# A minibinder against a secreted Streptomyces protein

Target sequence: MDIAKDLARIDGLRAREIPAEPGYHQAVLGPRDWPSEEDCYAYEAALAELLTARWGEPARWGTTTLVEHGARGGRIAEAWALLTVFATELRTWEVEGTWVVLTVLDREKEEMPKVFVLITREDPP

Starting binder, 83 residues: SKEAKERLIKLIRKLLKNGGADEKAIRFVERFLRRFGVFPFTGAFTTFLAYLASLIIRFYDIIMDDDDDDEEEEEEEEEEEEQ

Folding the sequences together gives this model.
């Protein structure tokens, strides 16, 4: 069980200064291999519950909003553009002036799912 | 239109292949583009799609494809004479 290790990773990423370029930190969390995709989503939910205990309920929303914003010519910072392409649904917390984003990366059904965290000072568009 | 969307997706696939992009990353781009309904064919949308495709190509191996990069190069050279 690596959930305490992943919480420590998140704390470490948050403690690091976020450079102006590229403007975010990111990591893949959890084991490399999951017995099933349901186990991966359960792990994401367990992480989310622990983070919710710390930071309150996240906003949960789909990345279609980001696609629509960019399609209209709106600016999207690279952090949010990565989330646009690699994720479909996000959990987001705003914590002390930064955003913490948790998701399971989008993939082909045959591919191994991955839990992903991204940390940025850029507001969602 | 659906037909115009499919022509754009095929064009993007060809450009990425010609640029040497990895086939798994190209498939990811196609799947991403197919999630959306009818495309508004404006300059802003086209520019945005090119940017997103470039991000997928740049980051796919870093984020998604840790396990597959090293190993499958040689299987297809064996079969060249059967064609």
């Amino acid at each position: 069980m690596d959930i305490a290790k992943d919480l420590a990773r998140i704390d470490g990423l948050r403690a690091r200064e976020i450079p102006a370029e590229p403007g975010y930190h990111q990591a893949v969390l959890g084991p490399r291999d999951w017995p099933s995709e349901e186990d991966c989503y359960a792990y994401e939910a367990a992480l989310a519950e622990l983070l919710t205990a710390r930071w309150g309920e996240p906003a949960r929303w789909g990345t279609t909003t980001l696609v629509e914003h960019g399609a209209r010519g709106g600016r999207i910072a690279e952090a949010w553009a990565l989330l646009t392409v690699f994720a479909t649904e996000l959990r987001t917390w705003e914590v002390e002036g930064t955003w913490v984003v948790l998701t399971v990366l989008d993939r082909e059904k045959e591919e191994m799912p991955k839990v992903f965290v991204l940390i940025t000072r850029e507001d969602p568009p | 239109s659906k037909e115009a969307k499919e022509r754009l997706i095929k064009l993007i696939r060809k450009l990425l292949k010609n640029g040497g992009a990895d086939e798994k990353a190209i498939r990811f781009v196609e799947r991403f583009l197919r999630r959306f309904g009818v495309f508004p064919f404006t300059g802003a949308f086209t520019t945005f799609l090119a940017y997103l495709a470039s991000l997928i190509i740049r980051f796919y191996d870093i984020i998604m494809d840790d396990d597959d990069d090293d190993e499958e190069e040689e299987e297809e050279e064996e079969e060249e004479e059967e064609q």

The site on the target combined a helical surface, including V67, A71, V85 and F86, with strand residues such as L105 and a charged loop bearing R107, E108, E110 and E111. The binder approached it mainly with helices 2 and 3.

All structures and binding effects were computed, not measured. Each step altered the incumbent, the best design up to that point, and was judged against it.

## Helix 2 and the charged loop

Step 1 introduced F28R, and the binder was predicted to underperform the incumbent. The phenylalanine had rested on target V85, F86 and D106. Arginine formed a salt bridge with target E111 and a hydrogen bond to the D106 backbone, but left V85. These polar gains apparently could not replace the ring's packing.

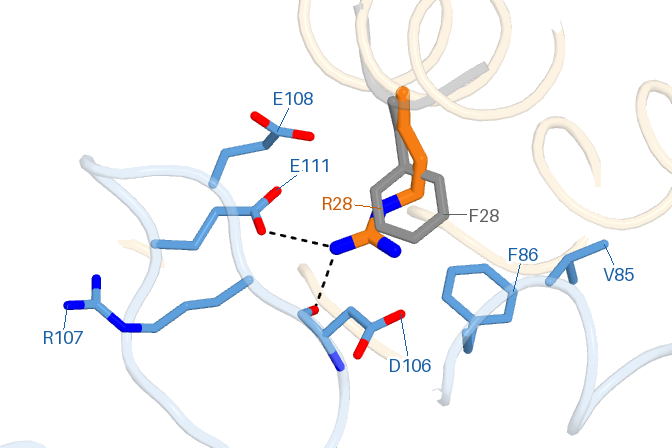
F28R beside target V85, F86 and E111, with the old side chain gray, the new one orange and target residues blue. Each close-up shows one of several predicted models, with close polar atoms joined by dashes; the text counts only contacts that most of the models share.

In step 2, the F28K/R35K variant was predicted to bind less favorably than the incumbent. Binder K28 abandoned the ring's contacts and only grazed target E111, while K35 traded a salt bridge with target D106 for a hydrogen bond to the R107 backbone. Either loss could have mattered.

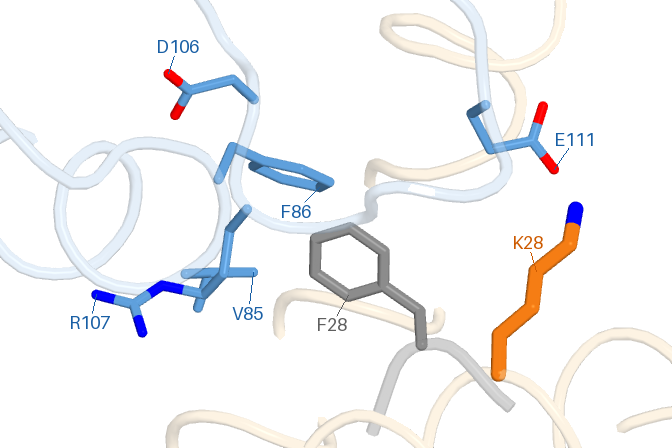
F28K near target V85, F86 and E111.

## Helix 3 and the preceding loop

Step 3 made the change Y60N, and the predicted hold became far looser. The tyrosine had hydrogen-bonded to target E111. Asparagine is much shorter and may have fallen out of reach, but the variant could not be placed reliably enough to tell.

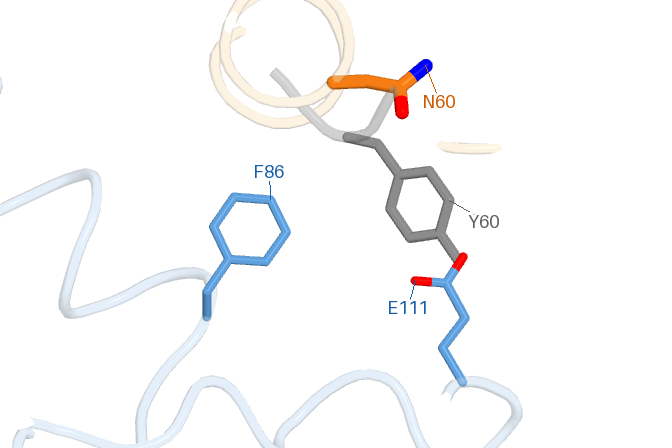
Y60N with target F86 and E111.

Step 4 paired A44M with I63Y; the computed consequence was a large loss. Binder A44 had skimmed target residues G70 to G73, and I63 had nestled against target Q26, F86, L105 and F116. Both replacements added bulk, so crowding was plausible, although no dependable structure emerged.

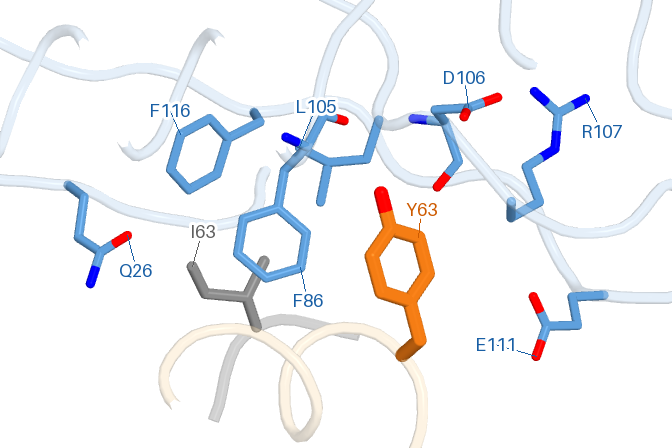
I63Y, laid onto the earlier pose, among target Q26, F86, L105 and F116.

With F39Y in place at step 5, the binder was predicted to outbind the incumbent. This loop phenylalanine had made no lasting contact, whereas tyrosine lay against target E68 and hydrogen-bonded to it. The added hydroxyl probably supplied a useful anchor, though salt bridges along helix 2 also rearranged. The variant became the incumbent.

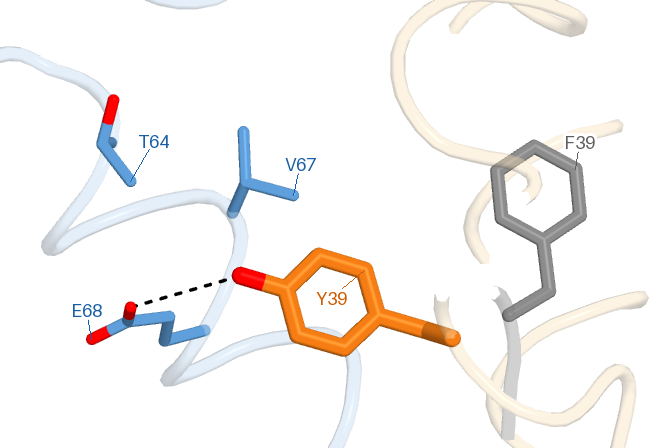
F39Y beside target T64, V67 and E68.

## The central helices and the acidic tail

In step 6, the F28R/F48L variant was computed to bind less favorably. Binder R28 reached target E111 but gave up the ring's packing on R107 and E108. Binder L48 kept target V67 and G70 but lost I76. Since F28R had already been unfavorable alone, the leucine's effect remained uncertain.

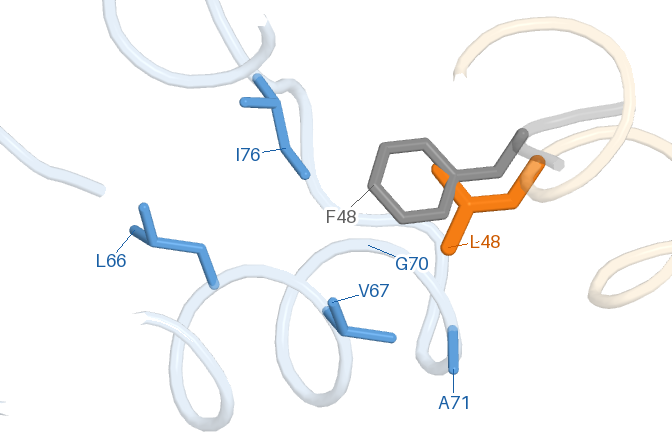
F48L near target V67, G70 and I76.

Step 7 tested D66E, which left the predicted hold neither tighter nor looser. The aspartate had paired with target K114 while lying near the like-charged E111; glutamate lay near target D33 instead. Losing an attraction and exchanging one repulsion for another made little evident difference, and the change was not kept.

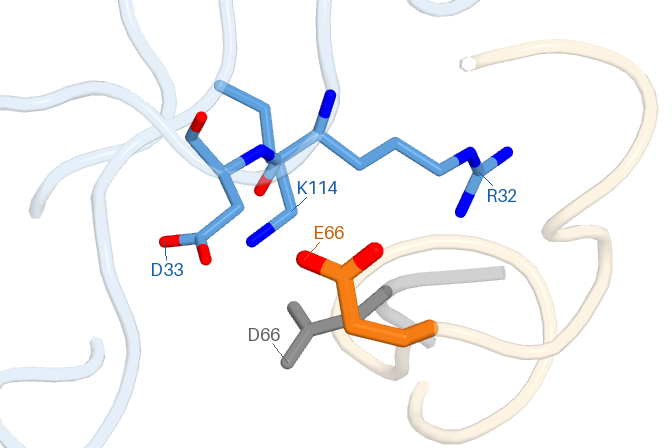
D66E with target R32, D33 and K114.

Step 8 combined R35K and E73L, for a computed loss in binding. Binder K35 hydrogen-bonded to the backbone of target R107 but, like the arginine, stayed near its positive charge. Binder position 73 made no steady contact in either form. Elsewhere, binder Y60 lost a hydrogen bond to target E108, but the cause of the decline was unclear.

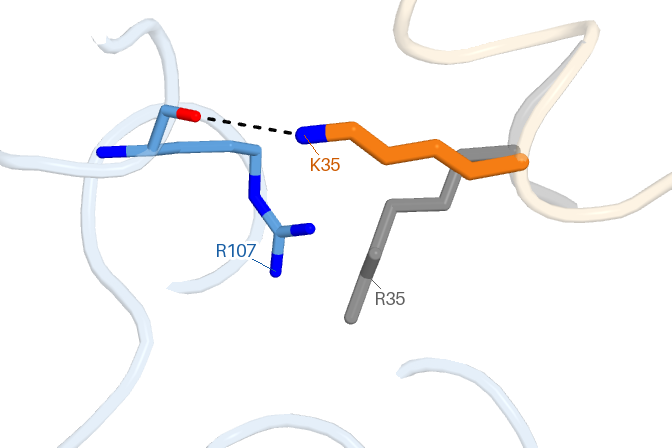
R35K beside target R107.

Carrying F28Q and F48M in step 9, the binder appeared in the model to underperform the incumbent. Its Q28 hydrogen-bonded to the target V85 backbone but no longer lay against R107 or E108, and its M48 missed target I76. The binder also shifted, perhaps because two supporting rings had gone at once.

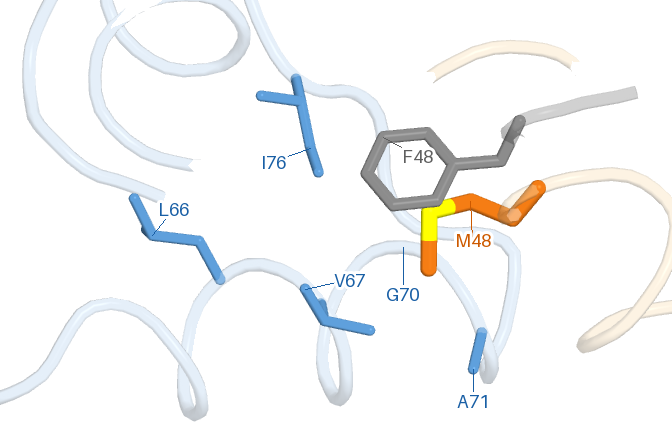
F48M near target V67, G70 and I76.

Step 10 applied F28R alone to the Y39 incumbent, and predicted binding was less favorable. As the binder moved, arginine paired with target E111, while binder K24 lost that same partner and R31 lost target E110. The new salt bridge thus seemed to come at the expense of existing ones.

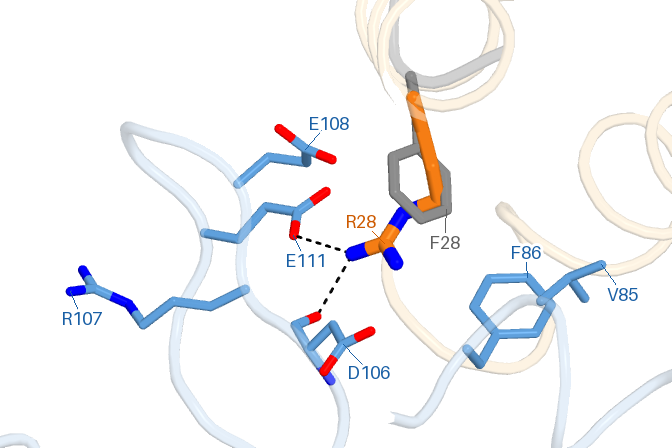
F28R among target F86, D106 and E111.

The change in step 11 was F59N, and the predicted grip was much weaker. Phenylalanine had covered target L82 and F86; asparagine touched only L82. Binder Y39 also lost its hydrogen bond to target E68. A small polar amide was probably a poor match for this hydrophobic patch.

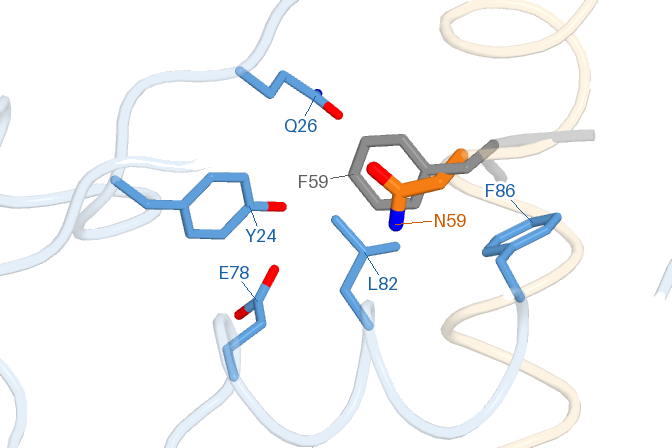
F59N beside target L82 and F86.

Step 12 joined F28W to A44V, with a large computed loss. Tryptophan lay on target V85 and F86 but left R107 and E108, valine brushed target G70 to G73, and the binder shifted. Either larger side chain could have displaced it.

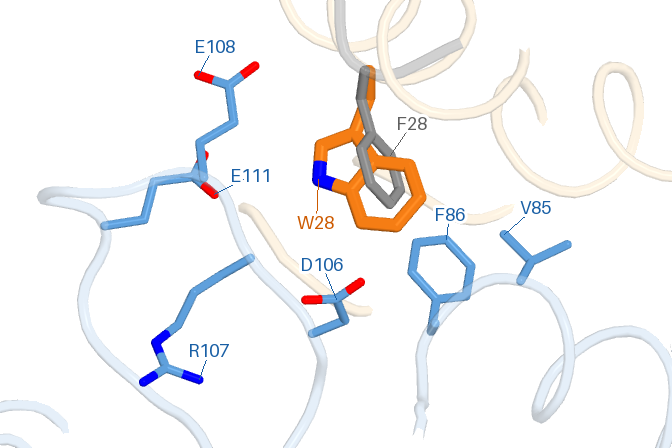
F28W near target V85, F86, R107 and E108.

## Helix 2 and the first half of helix 3

With K24R and F32I in step 13, the binder was predicted to outbind the incumbent. Binder R24 preserved the salt bridge to target E111, and I32 kept target R107 while releasing V85. Binder F36 gained target T84 and Y39 gained V67, suggesting that the smaller isoleucine let its neighbors settle. Neither change was tested alone, and both passed into the new incumbent.

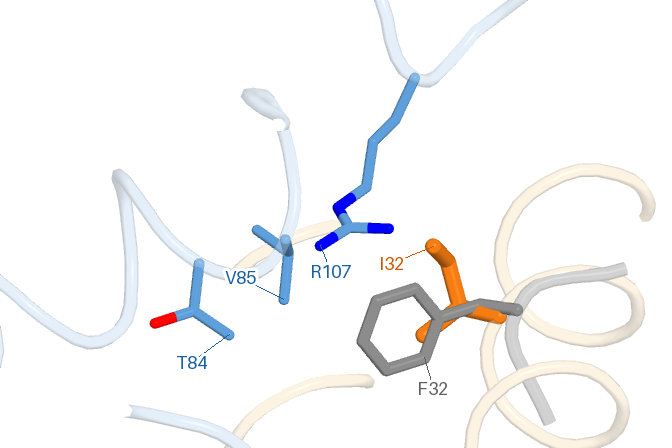
F32I beside target T84, V85 and R107.

In step 14, the variant with F28R on this background was predicted to bind less favorably. Arginine hydrogen-bonded to the target backbone at V85 and D106 and paired with E111. However, the ring's packing on R107 and E108 vanished, as did the salt bridges from binder R24 to target E111 and binder R31 to target E110.

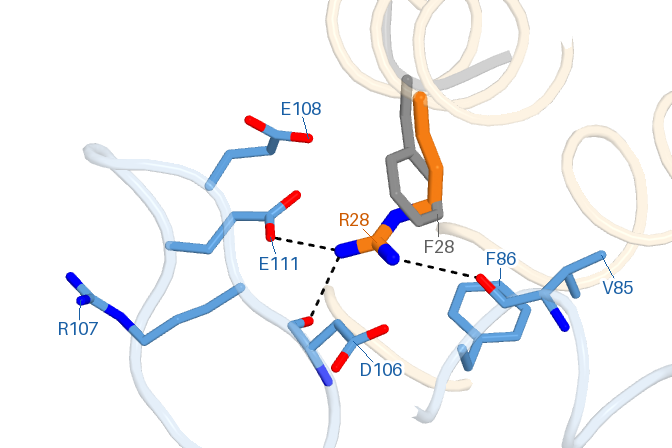
F28R with target V85, D106 and E111.

Step 15 made the changes F28R and F45V, and the modelled hold was far looser. Arginine again took target E111 as its partner. Binder F45 had spanned target V67, G70 and A71, but valine reached only A71, and the binder moved. The decline exceeded that of F28R alone, suggesting that the ring at position 45 also mattered.

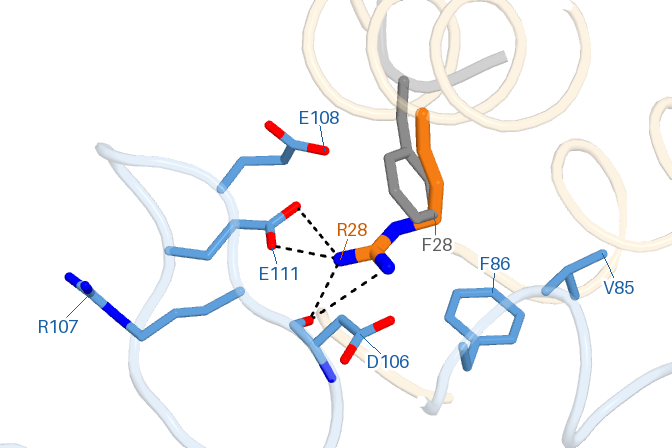
F28R near target F86, D106 and E111.

Step 16 introduced R31K, for a predicted loss. Arginine had bridged target E108 and E110, whereas lysine paired only with E110. The charge was unchanged, so the broad guanidinium group, which can engage two carboxylates, was the likely advantage.

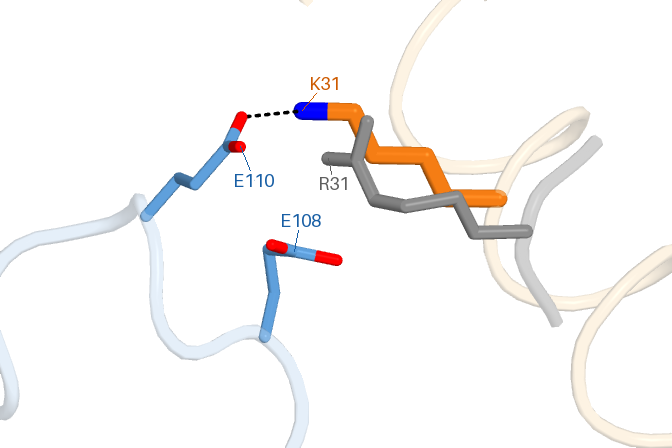
R31K with target E108 and E110.

Given A44T and Y51W in step 17, the binder was computed to fall far short of the incumbent. Tryptophan pressed on target E78 and A81, which tyrosine had only grazed, and threonine skimmed target G70, A71 and G73. The binder shifted and its R31 lost target E110. The added bulk may have disturbed the fit, but the two effects could not be separated.

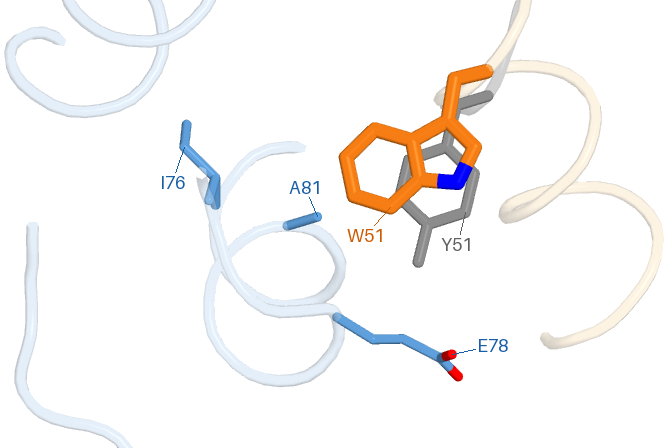
Y51W beside target I76, E78 and A81.

## Helices 4 and 1

In step 18, the E75L variant was predicted to bind about as favorably as the incumbent. Neither side chain at this helix 4 position made steady contact with the target, which probably explained why removing a charge mattered so little. The incumbent stayed.

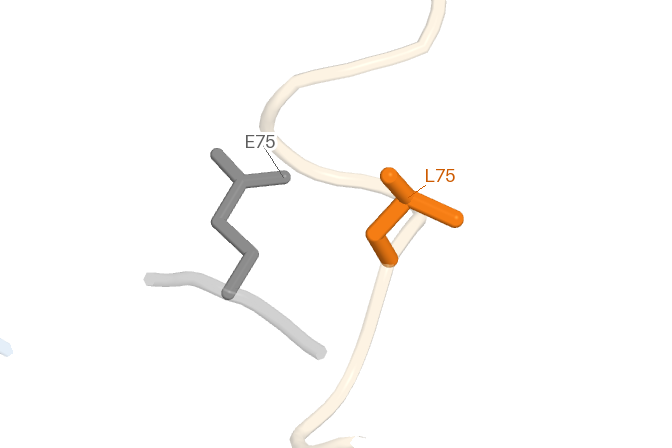
E75L, with the old binder laid onto the new pose and no target residue close enough to draw.

Step 19 tested L15Y, and the predicted hold was essentially unchanged. This helix 1 position engaged the target in neither form. New contacts elsewhere, including a salt bridge from binder D68 to target R32, brought no clear benefit, and the change was not kept.

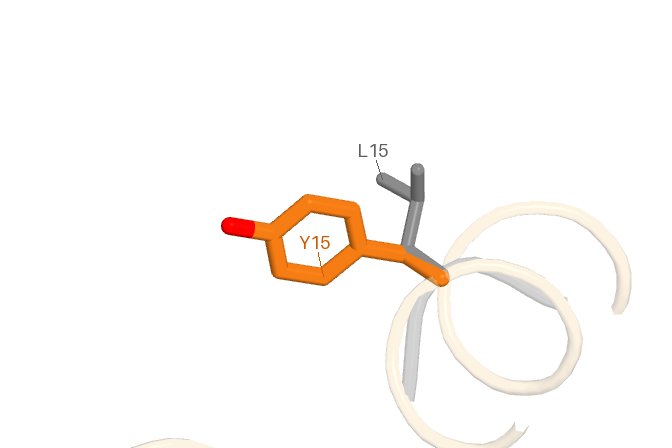
L15Y, with no target residue close enough to draw.

## The interface as a whole

The best design came from step 13 and carried K24R, F32I and F39Y. It was predicted to bind far better than the starting binder, with a confidently modelled interface.

Final binder: SKEAKERLIKLIRKLLKNGGADERAIRFVERILRRFGVYPFTGAFTTFLAYLASLIIRFYDIIMDDDDDDEEEEEEEEEEEEQ

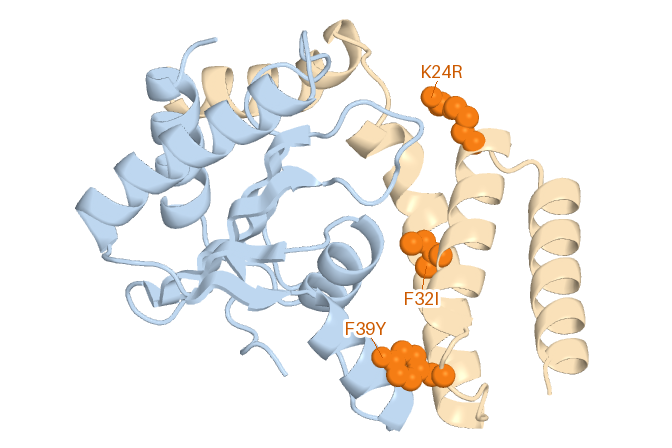
The final complex, with the target pale blue, the binder pale orange and side chains that differ from the start as orange spheres.

The predictions favored a hydrophobic center bordered by specific polar contacts. Binder F28 lay against target F86, R107 and E108, and F59 covered target L82. Binder F45 and F48 spread over the target surface from V67 to I76, while L52, I56 and I63 supplied aliphatic packing on V85, F86 and L105. At the border, the models favored binder tyrosines at 39 and 60, hydrogen-bonding to target E68 and E108, and arginine at 31, bridging E108 and E110. Binder R24, paired with target E111, was favored together with the smaller I32.

The computed results argued against arginine at binder position 28, short polar side chains at 59 or 60, and lysine at 31. Every variant that enlarged A44 or replaced F45 or F48 also fared worse, although each carried a second change. Overall, the predictions favored adding polar contacts where existing packing and salt bridges could be preserved.